Scientist: How does the starting design sit on its target? It is a 66-residue minibinder against a putative virion-associated phage protein from Nocardia, or possibly one domain of it.

Target sequence: MSSPEAPKVKDPAAVLDYRFQWGRGPFATAPPWLEDTETITSKQITVQPAGLTVEESEITPDGKDVVVWLSGGTVSATYEVACQITTTLSRTDVRRMSIYVLER

Starting design: GLRPVLVRVGDEEFVIEVPELKNRETHRATLPTKKGPLTVVIWRSAKGRLNHVVRSKNNIDYEVRL

The predicted pose of the binder on its target:
């Protein structure tokens, strides 16, 4: 099945920023998903299962990324954090990351 | 006062002197690195968190210390 990037690790006591980047390609020479003048107009963050707290989420000043501050989580649990966006060209996309909570 | 923000690109080190930012305020600097211009945007979120984002024509590797 699809196998995205390895889970990111988070200590349960940490409050950390996580980024969903549409303004940068996945590697040095890859073009970004957004067109040059395209920007994000809305965002929605979901977490499955419950237990990881979204403290704050914000579209970056240039409109190309979403920053999500997360806290909490249960040790040894894995959470899927999804970010859905809509853009100035009326396009939509969803990106997901996995967060594994582990005492560090 | 001014807050120094350190940016490292390869063997180069840059300092951006960032004024005190109120919530929702932004500071932008473009660094003339050997690998090309690197634009660093530093802002304080609505809830007071200090964030940054970095842009370059290519995906230049960098390290930022706020």

Colleague: The structures and binding changes here are all computed, with none measured in the lab. The binder leans mainly on its fourth and fifth strands. Its Val41, Trp43 and Val53 cover a target patch around Thr60 and Pro61. Binder Arg49 pairs with target Glu56, and binder Arg55 with target Asp62 and Asp65, while binder Asn59 reaches the target loop around Phe27.

Scientist: Does binding survive changing the binder's Trp43 to Lys and Arg49 to Phe?

Colleague: No, it is predicted to weaken sharply. Trp43 lay against target Glu58, Thr60, Pro61 and Val67, and Arg49 formed a salt bridge with Glu56. The variant cannot be placed reliably. Losing the broad ring, the charge pair or both could be responsible.

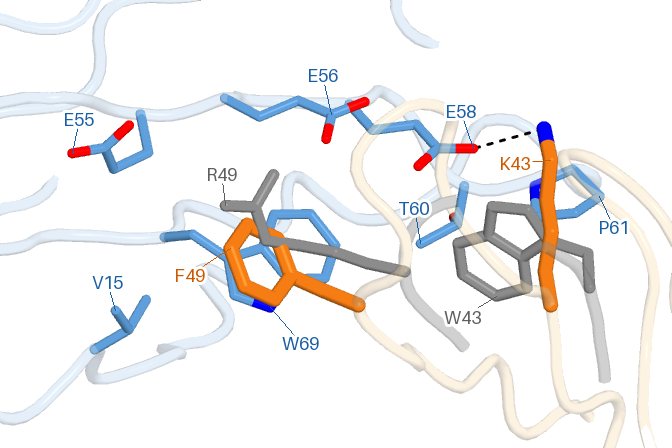
Trp43 to Lys and Arg49 to Phe near target Glu56, Pro61 and Trp69, with old side chains gray, new ones orange and target residues blue. The close-ups each come from a single predicted structure, whose polar contacts are dashed; the discussion ignores those that don't recur across predictions.

Scientist: What's the binding outcome of Ser45 to Tyr with Asn59 to Leu?

Colleague: A large predicted reduction, with no dependable fit. Ser45, on the fourth strand, hydrogen-bonded to target Glu56, and Asn59 to the backbone of target Gly25 and Phe27. Tyrosine may crowd the serine's place, and leucine's side chain cannot hydrogen-bond, but their effects are not separated.

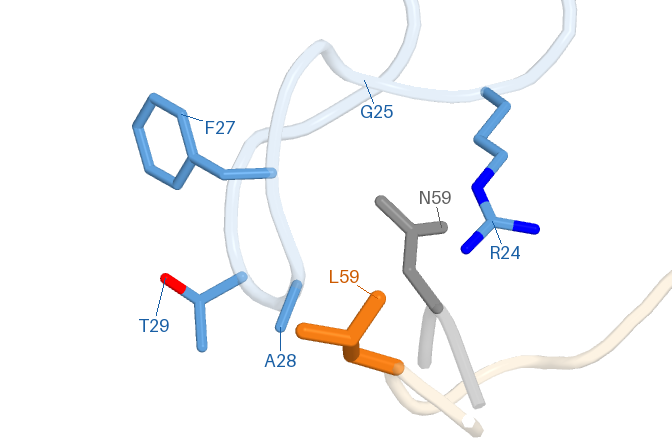
Asn59 to Leu, overlaid on the earlier pose, beside target Gly25, Phe27 and Ala28.

Scientist: Lys47 to Ala: keep or toss, binding-wise?

Colleague: Either, as modelled binding is about the same. This loop lysine rested on target Glu56 and hydrogen-bonded to the backbone of Glu55. Alanine only grazes Glu56, so those contacts seem dispensable. The starting sequence remains the working design.

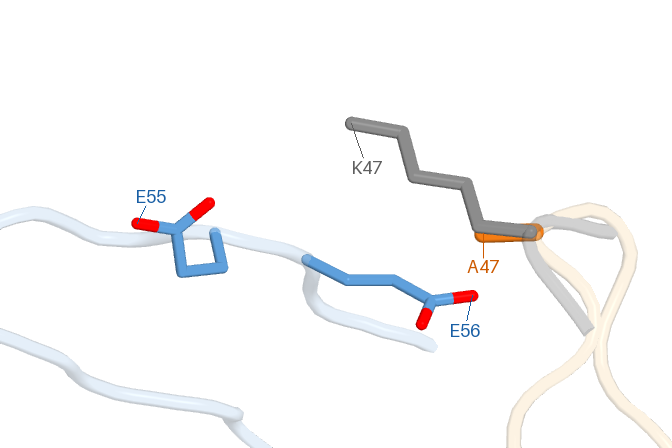
Lys47 to Ala beside target Glu55 and Glu56.

Scientist: Does binding come through Ser45 to Lys and Arg55 to Asp intact?

Colleague: No, computed binding falls steeply, and the binder's position becomes uncertain. Arg55 formed salt bridges with target Asp62 and Asp65, which would probably repel an aspartate. Replacing the serine that bonded to target Glu56 may add to the cost.

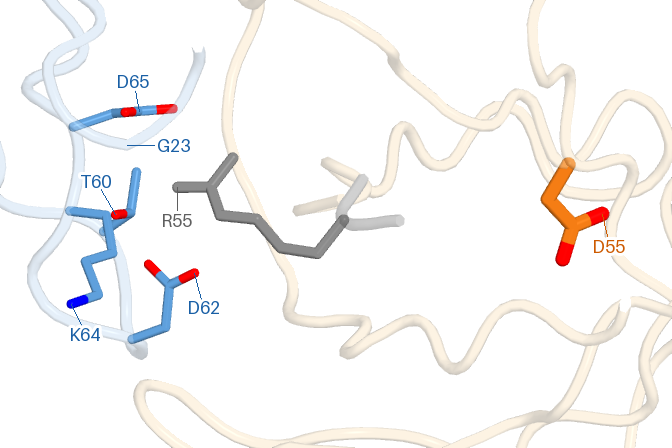
Arg55 to Asp, overlaid on the earlier pose, near target Asp62, Lys64 and Asp65.

Scientist: What comes of Ser45 to Ile with Asn58 to Met?

Colleague: Much weaker predicted binding, without a trustworthy arrangement. Asn58, in a loop, only brushed target Ala28. That makes me suspect the isoleucine, which is branched and has no hydroxyl for target Glu56, though the pair cannot prove it.

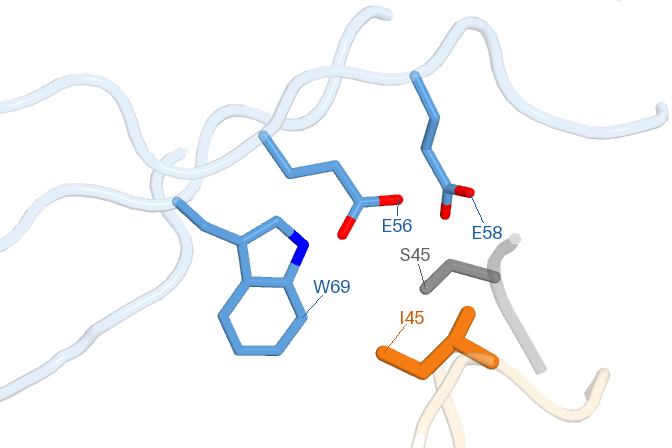
Ser45 to Ile among target Glu56, Glu58 and Trp69.

Scientist: Thr26 to Trp with Trp43 to Tyr: keep or toss?

Colleague: Toss; binding is expected to worsen greatly. Thr26, on the third strand, just reached target Pro61, which Trp43 also covered. The new contacts are uncertain. A bulky tryptophan might obstruct that edge, or tyrosine's hydroxyl might sit poorly on the patch.

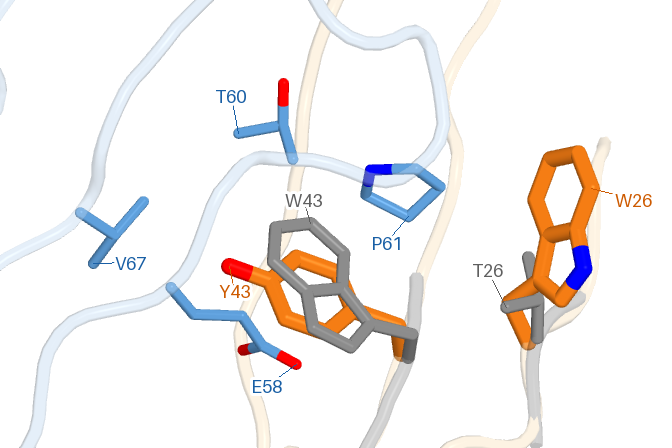
Trp43 to Tyr and Thr26 to Trp, overlaid on the earlier pose, near target Glu58, Thr60 and Pro61.

Scientist: Does binding survive Asn59 to Asp?

Colleague: Yes, essentially intact in the prediction. Asparagine lay against target Arg24, Phe27 and Ala28 and bonded to that loop's backbone, whereas aspartate merely skims Ala28. Those contacts apparently matter less than their extent suggests. With no gain, the working design retains Asn59.

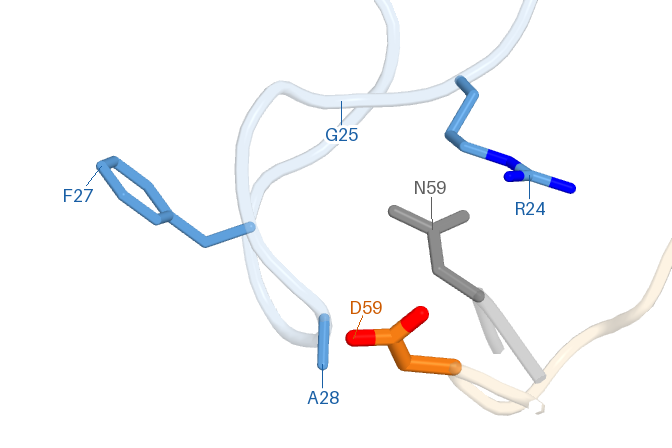
Asn59 to Asp beside target Arg24, Gly25, Phe27 and Ala28.

Scientist: What's the outcome of Val53 to Asp with Tyr62 to Leu?

Colleague: A reduction in modelled binding, with the placement in doubt. Val53, on the fifth strand, rested on target Thr60, while the loop residue Tyr62 hardly met target Arg24. A plausible cost is putting negative charge near target Asp62 and Asp65.

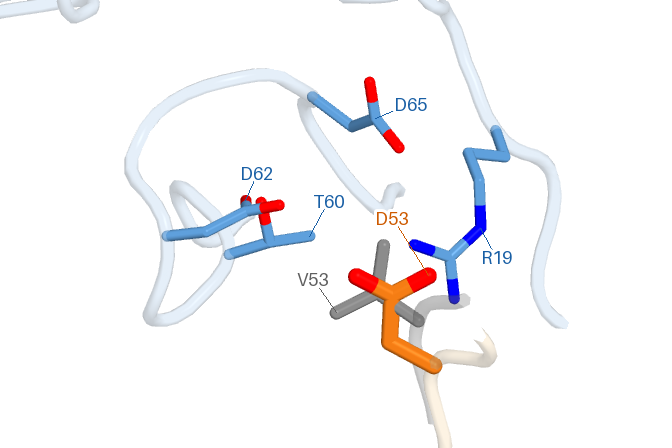
Val53 to Asp near target Thr60, Asp62 and Asp65.

Scientist: Keep or toss Lys47 to Tyr with Arg49 to Met?

Colleague: Toss; predicted binding is far worse, and no clear docking emerges. Both original residues met target Glu56, and Arg49 also lay on Trp69. Since alanine is tolerated at binder position 47, the lost salt bridge is the likelier cause, although tyrosine's bulk could matter too.

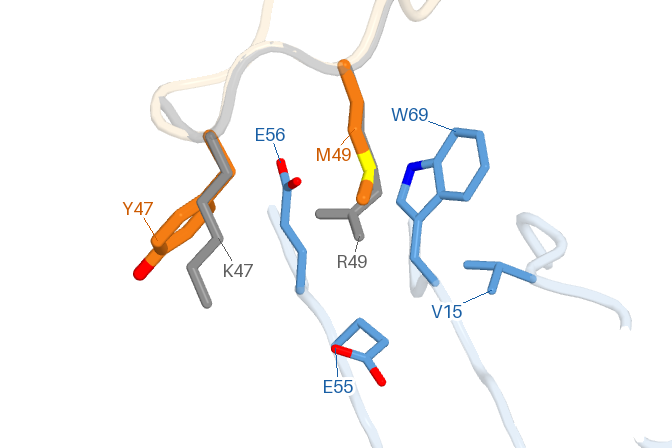
Lys47 to Tyr and Arg49 to Met near target Glu55, Glu56 and Trp69.

Scientist: Does binding survive Arg49 to Tyr and Arg55 to Ala?

Colleague: No, it drops heavily in the prediction, leaving no reliable complex. These arginines supplied salt bridges to target Glu56, Asp62 and Asp65. Neither replacement is charged, which probably leaves this acidic surface poorly matched.

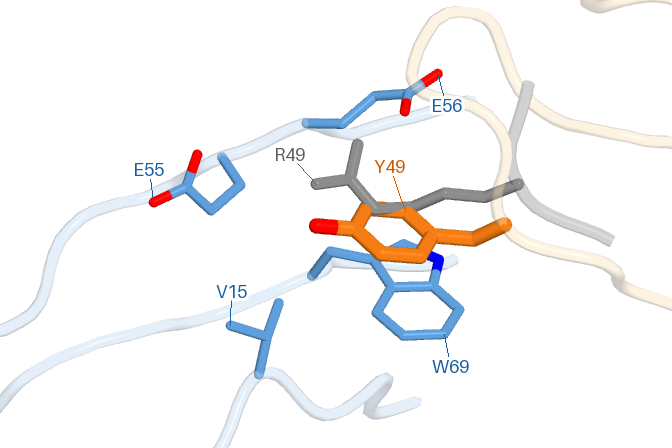
Arg49 to Tyr near target Glu56 and Trp69.

Scientist: What does Thr26 to Ser do to binding?

Colleague: It gives a predicted improvement and joins the working design. Threonine brushed target Pro61, while serine, a methyl group smaller, makes no lasting contact. Elsewhere, the backbone of binder Ala46 gains hydrogen bonds to target Glu56 and Glu58, and binder Ser45 settles against target Trp69. Hydrogen bonds from binder Trp43 to target Glu58 and binder Asn51 to target Trp69 disappear. The benefit may therefore come indirectly, from a shift in seating.

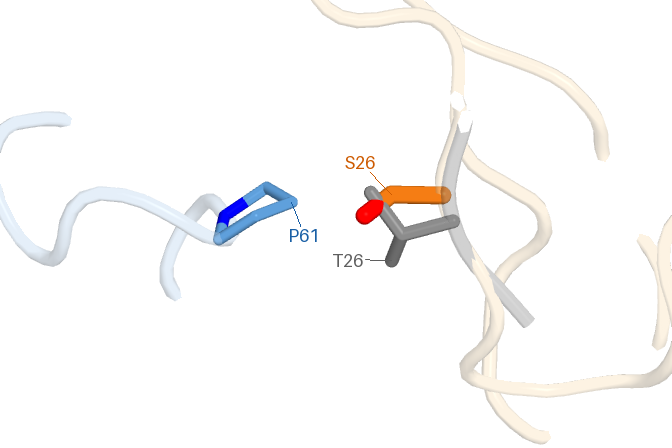
Thr26 to Ser beside target Pro61.

Scientist: On that design, keep or toss Ser45 to Leu with Asn59 to Gln?

Colleague: Toss; computed binding worsens greatly, and the fit is unresolved. Ser45 sat between target Glu56, Glu58 and Trp69, where leucine may be too large and nonpolar. Glutamine's extra length could also upset the bonds Asn59 made to the target loop.

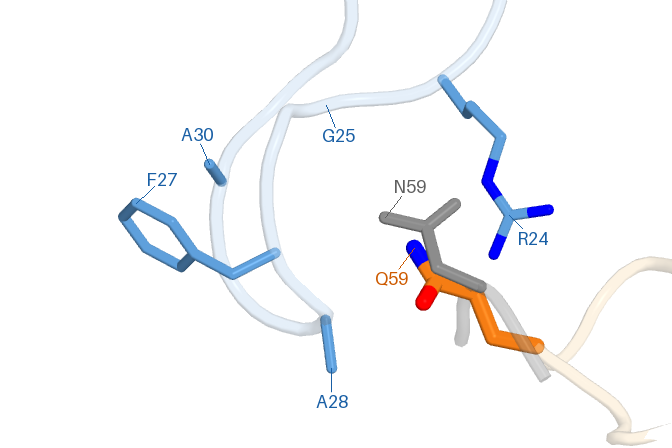
Asn59 to Gln beside target Arg24, Phe27, Ala28 and Ala30.

Scientist: Does binding stay intact with Asn51 to Lys and Tyr62 to Asp?

Colleague: No, it is expected to be far weaker, with no secure placement. Asn51, on the fifth strand, hydrogen-bonded to target Asp17 and Arg19 and touched Val67 and Trp69. Asparagine both donates and accepts hydrogen bonds, whereas lysine only donates and might repel that arginine. Tyr62 made only glancing contacts, but its substitution cannot be excluded.

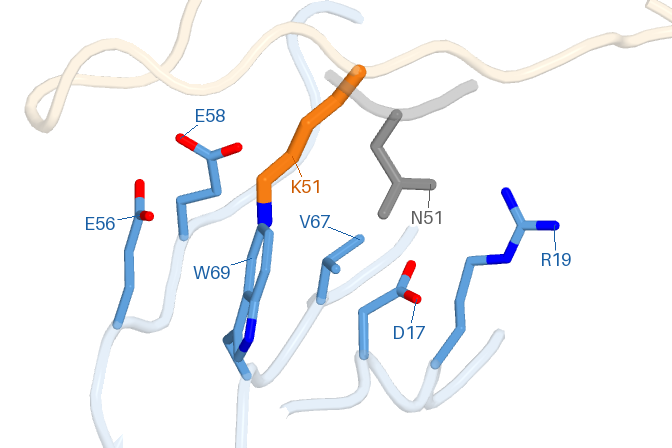
Asn51 to Lys among target Asp17, Arg19, Val67 and Trp69.

Scientist: What's the binding outcome of Thr30 to Val with Trp43 to Phe?

Colleague: A modelled improvement, and both carry forward. Phenylalanine stays on target Thr60 and Pro61 but gives up tryptophan's contacts with Glu58 and Trp69. Binder Arg55 also leaves target Lys64. A compact, nonpolar ring may suit the patch. Position 30 has no steady target contact before or after, though valine might stabilize the third strand, so neither substitution gets sole credit.

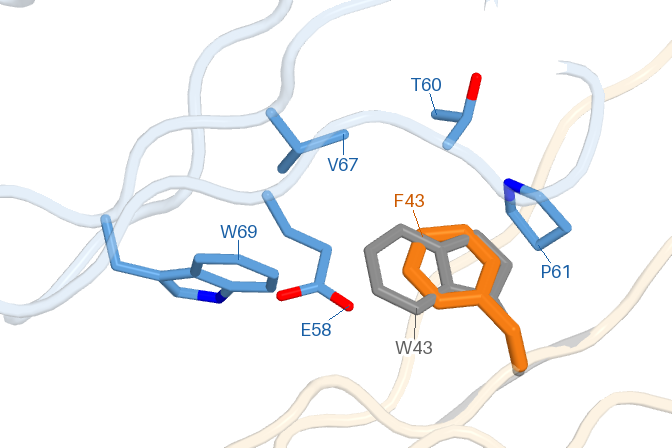
Trp43 to Phe near target Glu58, Thr60, Pro61 and Trp69.

Scientist: Ser45 to Gly with Arg55 to Pro: keep or toss?

Colleague: Toss; predicted binding falls a long way, and the docking is unclear. Glycine lacks the hydroxyl for target Glu56, and proline cannot pair with target Asp62 and Asp65. Both also tend to destabilize strands, so the fold itself may suffer.

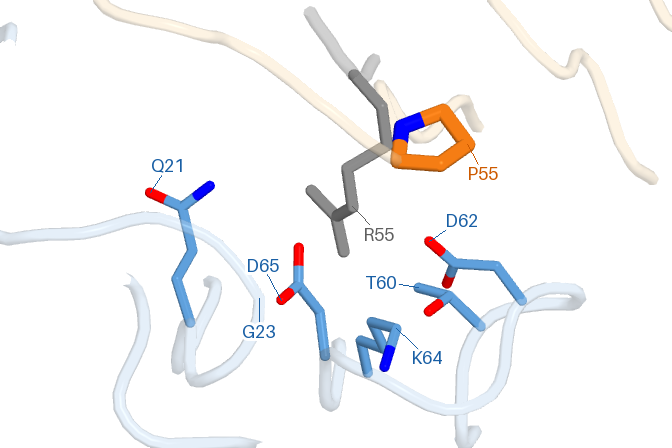
Arg55 to Pro, overlaid on the earlier pose, near target Gly23, Asp62 and Asp65.

Scientist: Does binding survive the binder's Arg24 to Gln and Phe43 to Ile?

Colleague: No, a large loss is predicted, without a dependable pose. Binder Arg24, on the third strand, scarcely reached target Glu58, while Phe43 covered target Thr60 and Pro61. Isoleucine may be a poor substitute for a flat ring against proline, though the lost positive charge could also count.

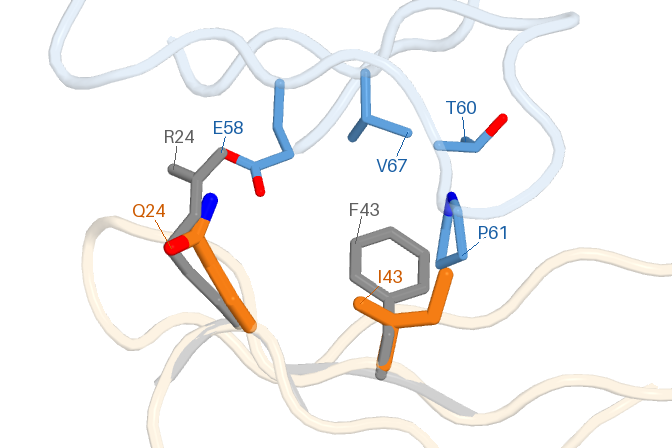
Phe43 to Ile and binder Arg24 to Gln, overlaid on the earlier pose, near target Glu58, Thr60 and Pro61.

Scientist: What comes of Val53 to Phe with Val54 to Ala?

Colleague: Better computed binding, so both enter the working design. Val53 touched only target Thr60, while phenylalanine extends to Pro61 and Asp62. Binder His52 gains a hydrogen bond to target Arg19, and binder Asn59 one to target Gly25. Binder Val41 leaves target Pro61, and binder Ile60 loses a backbone bond to target Arg24. The ring's wider coverage plausibly helps, though position 54, without steady target contact either way, could act indirectly.

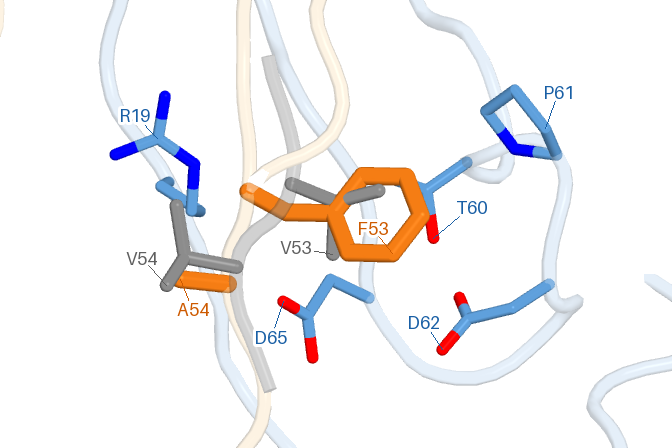
Val53 to Phe and Val54 to Ala, with target Thr60, Pro61 and Asp62.

Scientist: Phe53 to Met alone: keep or toss?

Colleague: Toss; modelled binding is much worse. Phenylalanine spanned target Thr60 to Asp62, and with methionine the binder has no well-defined seat. Both are hydrophobic, so in this design the rigid, flat ring seems to offer something a flexible chain cannot.

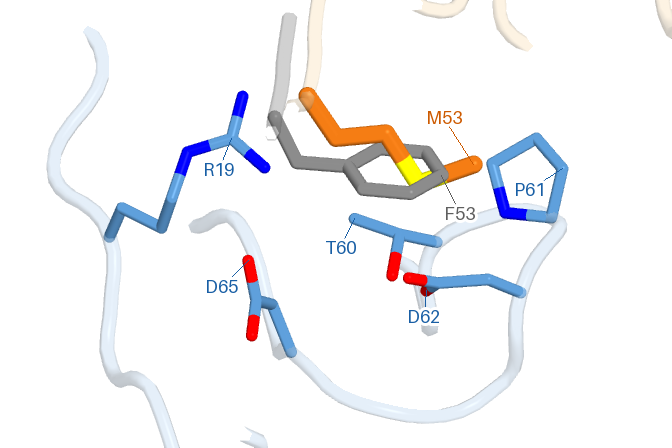
Phe53 to Met near target Thr60, Pro61 and Asp62.

Scientist: Does binding survive Leu50 to Thr and His52 to Gln?

Colleague: No, it is predicted to weaken severely, and the new contacts cannot be trusted. On the fifth strand, His52 bonded to target Arg19 through both backbone and side chain, while Leu50 only grazed target Trp69. Glutamine may miss histidine's geometry, or losing leucine may disturb the binder's own packing.

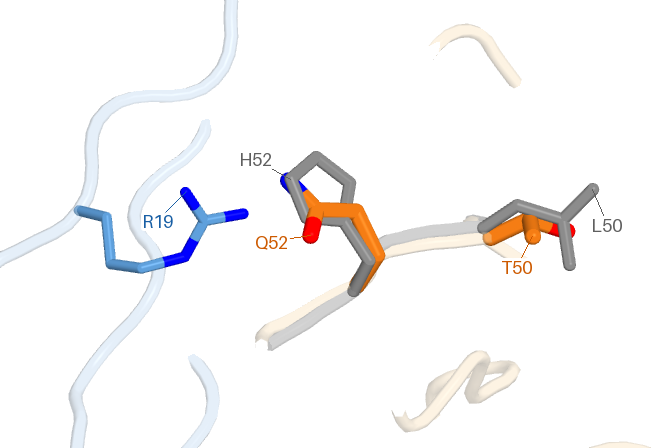
His52 to Gln and Leu50 to Thr, overlaid on the earlier pose, with target Arg19.

Scientist: Which design is best overall?

Colleague: The one carrying Thr26 to Ser, Thr30 to Val, Trp43 to Phe, Val53 to Phe and Val54 to Ala. Its predicted binding is far better than the starting design's, and its interface is modelled with confidence.

Final design: GLRPVLVRVGDEEFVIEVPELKNRESHRAVLPTKKGPLTVVIFRSAKGRLNHFARSKNNIDYEVRL

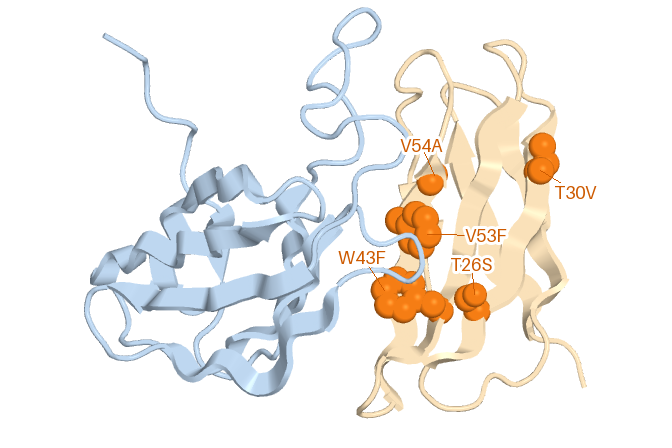
The whole final complex, with the target pale blue, the binder pale orange and side chains that differ from the start as orange spheres.

Scientist: So what does this target want from a binder?

Colleague: The predictions favor phenylalanines at binder positions 43 and 53 over target Thr60 and Pro61, with the clearest evidence at 53. Around them, they favor arginine at 49 for target Glu56 and at 55 for target Asp62 and Asp65. Polar binder residues complete the fit: a small Ser45 by target Glu56, Asn51 by target Asp17 and Arg19, and His52 by that same arginine. Serine is preferred to threonine at binder position 26, while 47 tolerates alanine and 59 aspartate.

They disfavor methionine at 53. They also argue against removing those arginines, placing acid near the target's aspartates, replacing Ser45, Asn51 or His52, or using lysine, isoleucine or tyrosine at 43. Those warnings all come from paired substitutions, so each position's share remains an inference.